The target is a Uma2 family endonuclease from Cyanophyceae.

Target sequence: MITTLIEPEAEPILISDLTWREFKAVEQLIDPPGLRLSFLDGVLEILKNPGKKYQIIKERIASLVEIYLEFLELDFTSTGSVTLENEFEKVKKEGDKSYELGANRKRPDLVIEVVVSSGGIDKLEAYKRLQIPEVWFWMNDELLFYSY

Starting minibinder: MTLAELFQKAKKEGVKHARVIFEPQGDATIKVIILDEEGNVIAESIMKAFADQPRRKTTAYDVELKEEER

Backbone model:
């Protein structure tokens, strides 16, 4: 290895064996500026909000996605970053970019996830429970496509 | 003591700004320590965490405890 990359200091904190009610109690008690809270299968994920490098990558990916959607002649609406939550499935996840295809959508038809840290909750399972039909991941300089 | 109970205790003691320290213990547990603005330990507890966290770093975050609007 000619270059050693310094890994991010802001890896997620994963606290397990929580109930949904316990997670919501934490959410209601604190205002954690600069932190994201996600929840799946009894695990609370605490992650530092990503910095400028993430924002640059996110905007590049959004540009590519929108070119592709226009190529397909799809009528889409960019709904930006999105907070997705389902009390019955006991899941909460923030998506980095989201798109609605067509009119009167209750939830995004496509969510983009920019992965900047190792580890964390099972993002595919989280989006599956949130009933998002298609999720694209940018990780390790690759764009990965998933349909449920 | 749960994570919510730690914050509830700090709130009952009148703390508005707390420092939360997450100190991985190595055996799928994490010590969570709540400090007030003066650095005094208000509460701490050991909780379950994922054993496979790739790094074992003590991490500190500053949080504001929410107050009810009056």
């Amino acid at each position: 290895m000619i270059t050693t990359l310094i890994e991010p200091e802001a890896e997620p904190i994963l606290i397990s064996d929580l109930t949904w009610r316990e997670f919501k109690a934490v959410e209601q008690l604190i205002d954690p500026p600069g932190l994201r809270l996600s929840f799946l299968d009894g695990v609370l994920e605490i992650l530092k909000n990503p910095g400028k490098k993430y924002q640059i990558i996110k905007e590049r990916i959004a540009s590519l996605v929108e070119i592709y959607l226009e190529f397909l002649e799809l009528d889409f609406t960019s709904t930006g970053s999105v907070t997705l939550e389902n009390e019955f499935e006991k899941v909460k996840k923030e998506g980095d970019k989201s798109y609605e295809l067509g009119a009167n959508r209750k939830r995004p038809d496509l969510v983009i996830e920019v992965v900047v840290s190792s580890g964390g909750i099972d993002k595919l399972e989280a989006y599956k429970r949130l009933q998002i039909p298609e999720v694209w991941f940018w990780m390790n300089d690759e764009l990965l496509f998933y349909s449920y | 003591m749960t994570l919510a109970e730690l914050f509830q205790k700090a709130k009952k003691e009148g703390v508005k700004h707390a420092r939360v320290i997450f100190e991985p213990q190595g055996d799928a547990t994490i010590k969570v320590i709540i400090l007030d603005e003066e650095g005094n330990v208000i509460a701490e507890s050991i909780m379950k965490a994922f054993a496979d966290q790739p790094r074992r770093k003590t991490t500190a975050y500053d949080v504001e405890l929410k107050e009810e609007e009056r």

All structures and binding effects described here are computed, and none is measured.

## Mutant 1: Tyr61Val and Lys66Glu

The binder's Tyr61 rests on target Leu35 and Ile46, while its Lys66 lies along target residues 29–31 and hydrogen-bonds to the backbone of Glu27 and Leu29. Predicted affinity drops sharply, with no reliable pose, so the starting design remains the parent. Valine may fall short of the hydrophobic patch, and glutamate may be repelled by target Asp31.

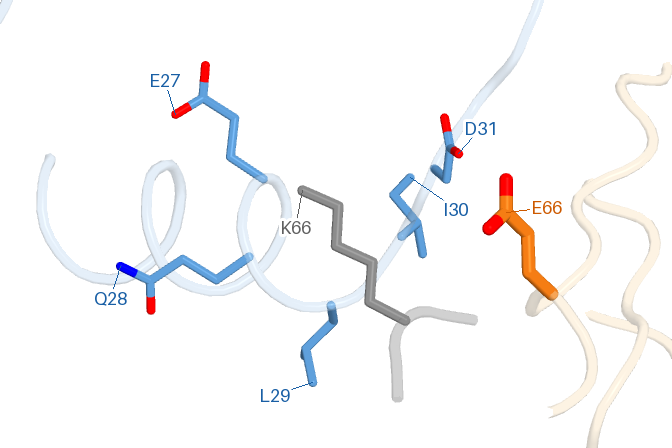
Lys66Glu, overlaid on the parent's pose beside target residues 27–31, with the old side chain gray, the new one orange and the target blue. In every panel, a dashed line is a polar contact in that particular model; some don't hold up in repeat predictions, and the text doesn't count them.

## Mutant 2: Ala49Val and Asp62Phe

Binder Ala49 hydrogen-bonds through its backbone to target Ser16, and binder Asp62 grazes target Pro33. The model estimates that these swaps greatly diminish binding, and they are discarded. It cannot place the mutant with confidence. Both add bulk to strands at the interface, but either could be responsible.

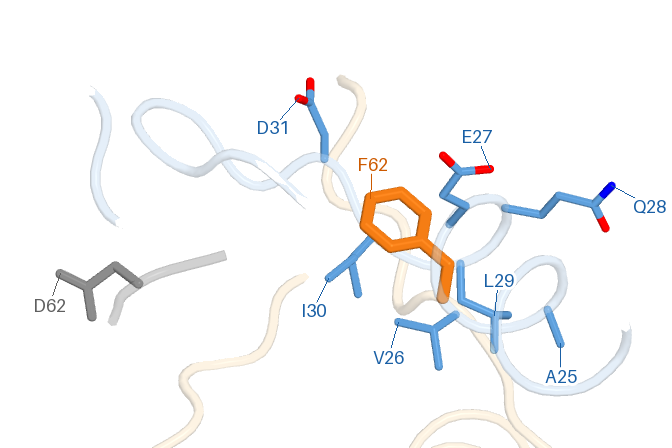
Asp62Phe, overlaid on the parent's pose, with target residues 25–31.

## Mutant 3: Lys11Leu and Lys57Asp

Lys11, on the binder's helix, brushes target Leu29, and loop residue Lys57 has no lasting contact. In predicted binding the pair is neither a gain nor a loss, and the parent stays. The binder docks differently, however, with Leu11 against target Arg60, Leu64 and Trp138 and Asp57 still free. The tie therefore says little about the original site.

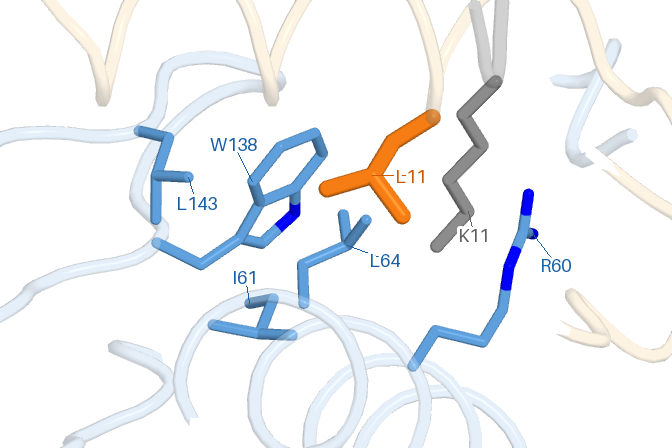
Lys11Leu, with the parent overlaid on the new pose, near target Arg60, Leu64 and Trp138.

## Mutant 4: Phe50Leu and Arg55Lys

Binder Phe50 pairs its backbone with target Leu14 and leans on Leu14 and Val43. Binder Arg55 forms a salt bridge with target Glu11. The swaps would seem to leave predicted affinity higher, and this mutant becomes the parent. Leu50 keeps the phenylalanine's contacts, while Lys55 lets go of Glu11. Neither the ring nor the bridge appears essential, though the contacts do not explain the gain.

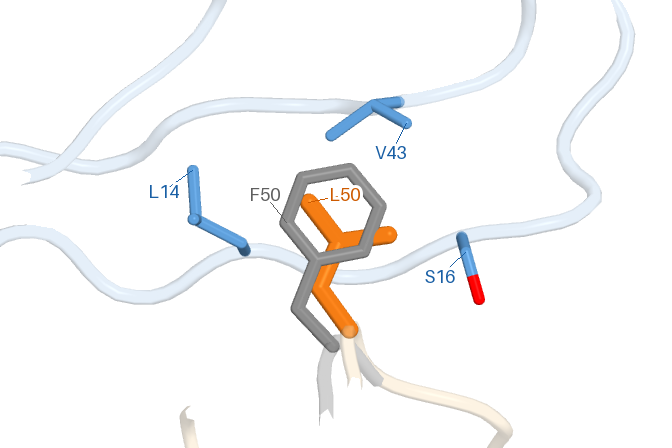
Phe50Leu with target Leu14, Ser16 and Val43.

## Mutant 5: Leu50Gln and Arg56Ala

Binder Leu50 sits on target Leu14 and Val43, whereas Arg56 has no steady partner. For predicted binding the swaps are neutral, and neither is kept. Gln50 loses Val43 but retains both backbone pairing and packing with Leu14, and Ala56 just reaches target Ile13. Glutamine's methylenes may be an adequate substitute for leucine.

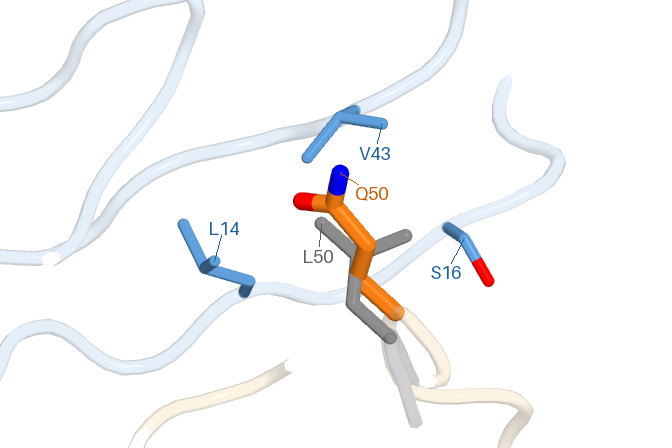
Leu50Gln with target Leu14, Ser16 and Val43.

## Mutant 6: Leu50Asp and Lys66Tyr

Binder Leu50 covers target Leu14 and Val43, and Lys66 runs along target residues 27–31. The model suggests much lower affinity than before, offering no trustworthy pose, and the parent stands. Aspartate would put a charge against hydrophobic side chains, and tyrosine lacks the amine that probably engages Glu27's backbone.

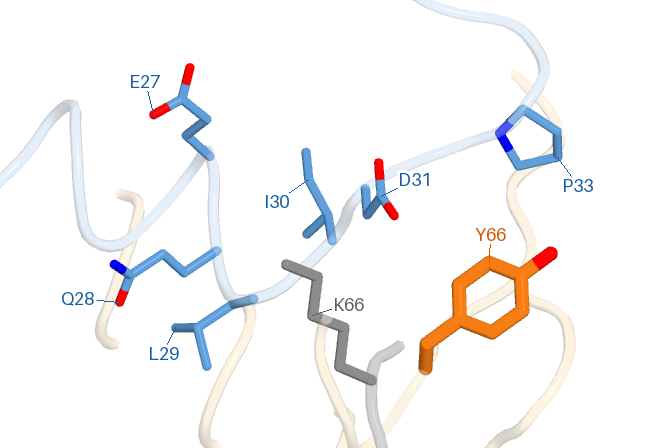
Lys66Tyr with target residues 27–31 and Pro33.

## Mutant 7: Gln53Ser and Leu65Ile

Both positions are in binder loops, Gln53 against target Leu14 and Leu65 at the fringe of target Leu29 and Ile30. Predicted affinity goes up, and both swaps pass into the parent. Ser53 makes no steady contact, Ile65 remains peripheral, and binder Leu50 picks up target Ser16. The strand may settle better, but the contacts offer no clear cause.

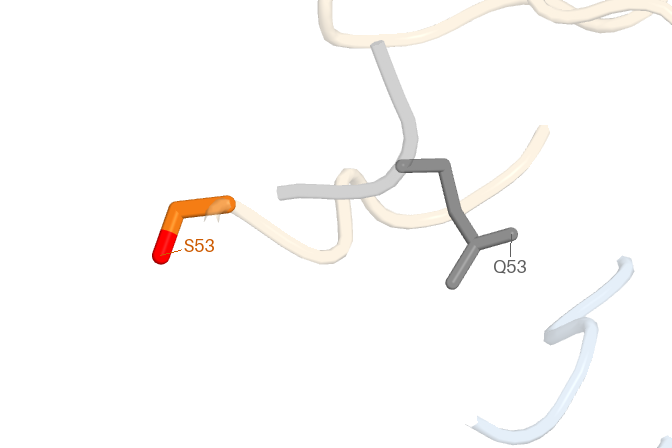
Gln53Ser, with the parent overlaid on the new pose and no target residue near enough to draw.

## Mutant 8: Ala49Gly and Arg56Pro

Binder Ala49 makes its backbone hydrogen bond to target Ser16, while Arg56 is unengaged. The model estimates that the pair boosts binding, making this the new parent. Gly49 only skims target residues 14–16, Pro56 stays free, and binder Leu50 loses Ser16 and Val43. Binder Asp52, though, now pairs its backbone with target Pro12 and meets Leu14 and Gly119. Glycine's flexibility or proline's stiffness may let the loop extend the strand pairing.

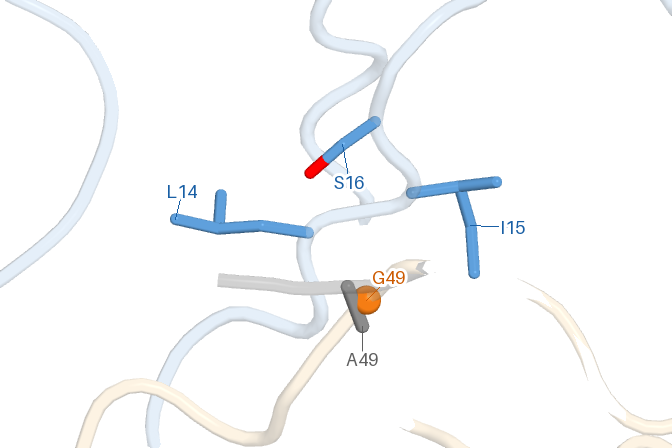
Ala49Gly with target Leu14, Ile15 and Ser16.

## Mutant 9: Gln25Leu and Thr59Val

On the binder's strands, Gln25 makes no regular contact and Thr59 lightly touches target Ile13. In computed binding this mutant is level with the parent, which is retained. Leu25 stays out of the interface, while Val59 packs against Ile13. Trading a hydroxyl for a methyl suits that neighbour, but apparently adds little.

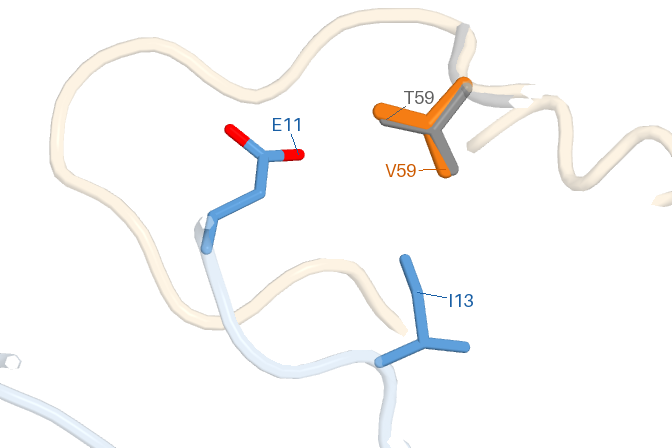
Thr59Val with target Glu11 and Ile13.

## Mutant 10: Leu50Asn and Ile65Val

Binder Leu50 meets target Leu14 with both backbone and side chain, and Ile65 brushes target Leu29 and Ile30. The swaps appear to leave predicted affinity far lower, and are dropped. Asn50 keeps the backbone bond without the packing, and Val65 grazes only Leu29. Binder Asp52 loses target Leu14 and Gly120, and Tyr61 loses Ile46, although Lys66 gains Gln28. Asparagine, shorter than glutamine, may be unable to cover Leu14.

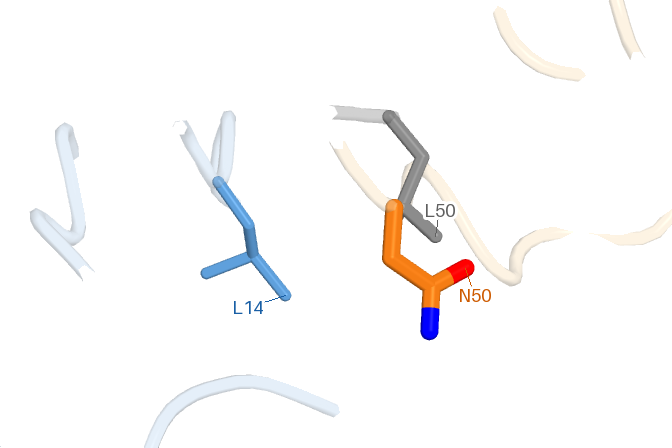
Leu50Asn with target Leu14.

## Mutant 11: Gln8Glu and Gly49Glu

The binder's helical Gln8 lies on target Leu29, and Gly49 skims target residues 14–16. The predicted effect on binding is neutral, so the parent is unchanged. Glu8 keeps Leu29, and Glu49 hardly engages. Binder Asp52 loses target Pro12, Leu14 and Gly119, but Leu50 regains Val43 and Pro54 reaches Glu11 and Ser118. These shifts may cancel, and position 49 evidently need not be small.

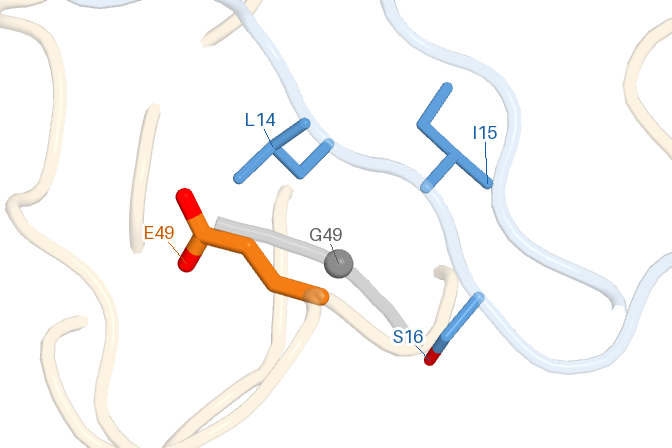
Gly49Glu with target Leu14, Ile15 and Ser16.

## Mutant 12: Ile30Gln and Leu50Glu

The binder's Ile30 packs against target Ile13, and its Leu50 against target Leu14. The model suggests affinity well below the parent's, and the swaps are set aside. Gln30 makes only glancing contacts. Glu50 touches Leu14 and Val43 but loses the backbone pairing, while binder Phe22 loses Ile15 and Asp52 loses Pro12 and Leu14. Two polar groups on this hydrophobic strand probably loosen the whole edge.

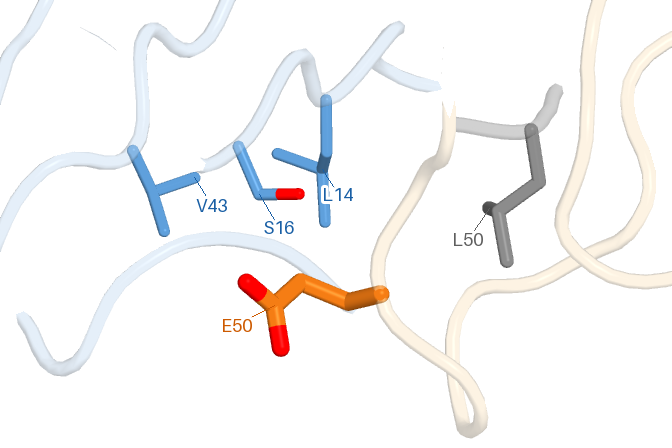
Leu50Glu, with the parent overlaid on the new pose, beside target Leu14, Ser16 and Val43.

## Mutant 13: Leu3Met and Tyr61Arg

Binder Leu3 touches Val26 on the target's helix, and binder Tyr61 lies against target Leu35, Ile46 and Lys48. Computed affinity falls steeply, with no dependable pose, so the parent carries on. Methionine is the milder change. Arginine is the likelier culprit, bringing positive charge to a hydrophobic patch beside a lysine.

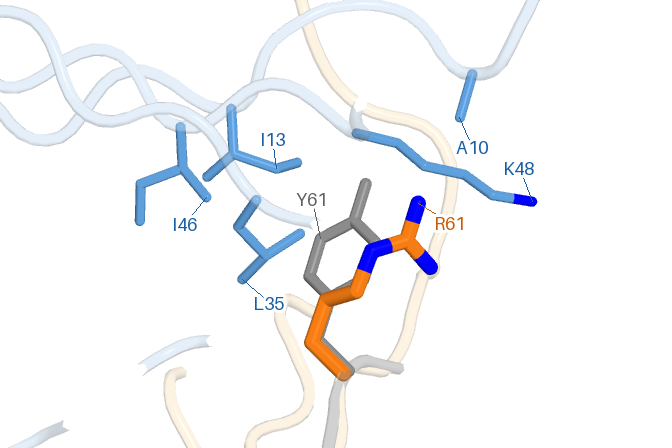
Tyr61Arg, overlaid on the parent's pose, with target Leu35, Ile46 and Lys48.

## Mutant 14: Ser53Phe and Lys66Glu

In the current parent, binder Ser53 touches target Glu11, and Lys66 still contacts target Glu27 and residues 29–31. The model estimates a large loss of binding, and neither swap is adopted. No convincing pose emerges. Lys66Glu has now accompanied this result with two different partners, which points toward the charge reversal without clearing Phe53.

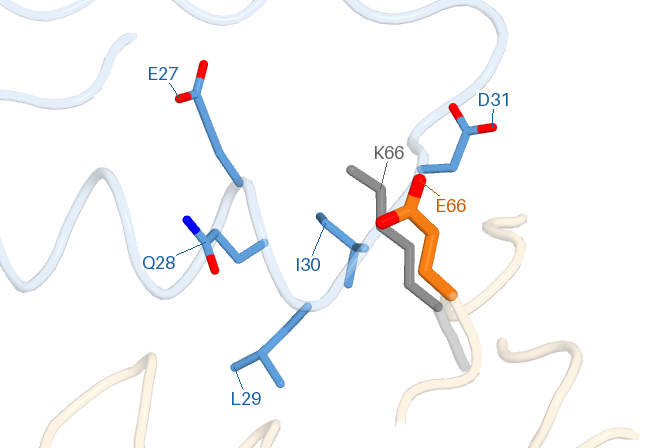
Lys66Glu, overlaid on the parent's pose, with target residues 27–31.

## Mutant 15: Lys48Asp and Lys66Ser

The binder's Lys48 pairs its backbone with target Ser16 and forms a salt bridge with Asp17, while its Lys66 sits by target Glu27 and Asp31. In predicted binding this is a long step backward from the parent, which stays. The pose is unresolved. Asp48 would face a like charge, and serine probably lacks the reach to replace Lys66.

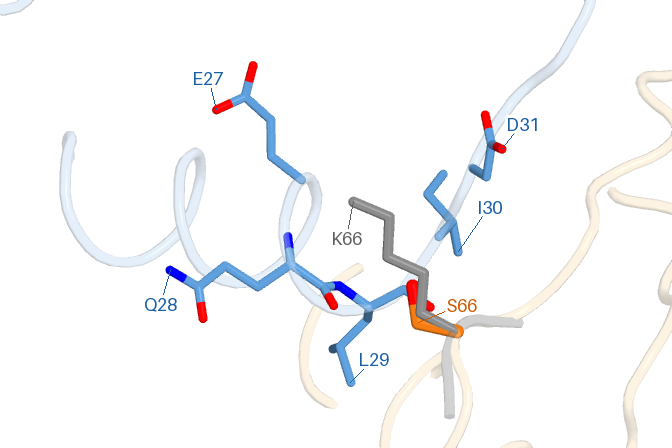
Lys66Ser, overlaid on the parent's pose, with target residues 27–31.

## Mutant 16: Phe22Tyr and Leu50Glu

Binder Phe22 nestles among target Ile13, Ile15 and Ile46, and Leu50 covers target Leu14. The pair would seem to leave predicted affinity much lower, and is not kept. The model finds no credible placement. Tyrosine's hydroxyl may be hard to bury among isoleucines, though Glu50 already featured in one large loss and could suffice.

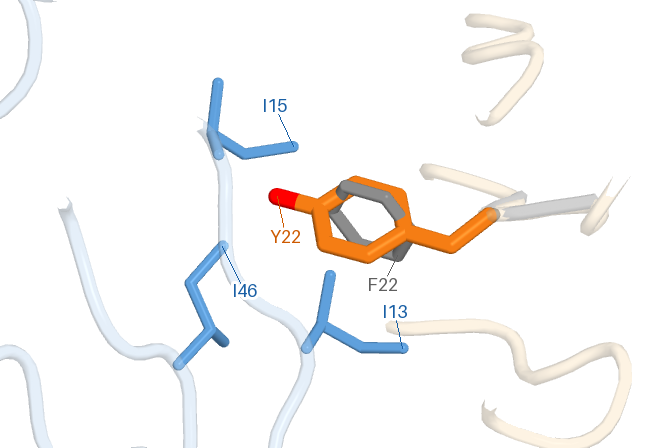
Phe22Tyr, overlaid on the parent's pose, with target Ile13, Ile15 and Ile46.

## Mutant 17: Phe22Leu and Lys48Tyr

Binder Phe22 spans the same target isoleucines, and binder Lys48 bridges to target Asp17. The swaps are predicted to be strongly detrimental to binding, and the parent is retained. Leu22 reaches only Ile13. Tyr48 keeps the Ser16 backbone bond and touches Asp17 but cannot form the salt bridge, and binder Asp52 slips off Leu14. Lost packing and lost charge pairing may both contribute.

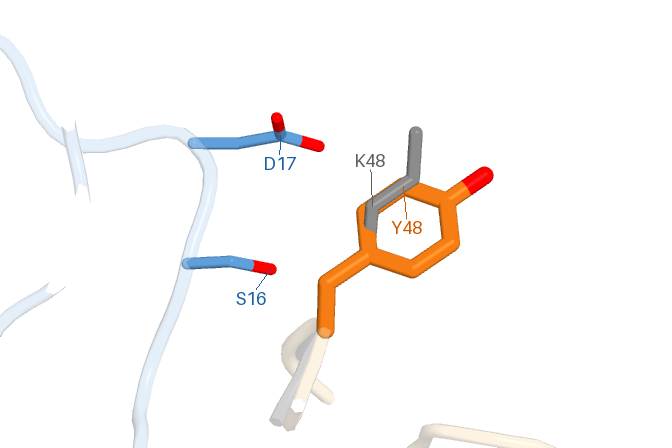
Lys48Tyr with target Ser16 and Asp17.

## The best design and what the target wants

Mutant 8 is the best overall, carrying Ala49Gly, Phe50Leu, Gln53Ser, Arg55Lys, Arg56Pro and Leu65Ile. Its interface is confidently modelled, and its predicted binding is far better than the starting design's.

Final sequence: MTLAELFQKAKKEGVKHARVIFEPQGDATIKVIILDEEGNVIAESIMKGLADSPKPKTTAYDVEIKEEER

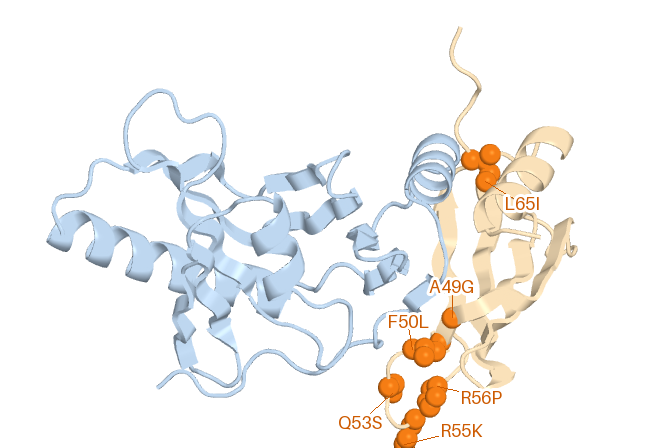
The final complex, with the target pale blue, the binder pale orange and side chains that differ from the start as orange spheres.

Every swap came in a pair, so individual preferences are inferences. The predictions favor backbone pairing along two stretches of the target: binder residues 48, 50 and 52 with Ser16, Leu14 and Pro12, and binder residues 64 and 66 with Asp31 and Leu29.

Between these, they favor a hydrophobic face. Binder Phe22 and Ile30 cover the target's strand isoleucines, Tyr61 covers Leu35 and Ile46, and Leu3, Phe7 and Val63 meet the surface from Val26 to Pro32. Binder position 50 suits leucine, and tolerates phenylalanine or glutamine, against target Leu14. Lysine is favored at binder positions 48 and 66, near target Asp17 and Asp31. The loop at binder positions 53–56 allows more freedom, and several of the retained swaps lie there.

The predictions argue against replacing either lysine or either aromatic at binder positions 22 and 61, making binder position 30 polar, or putting aspartate, glutamate or asparagine at binder position 50.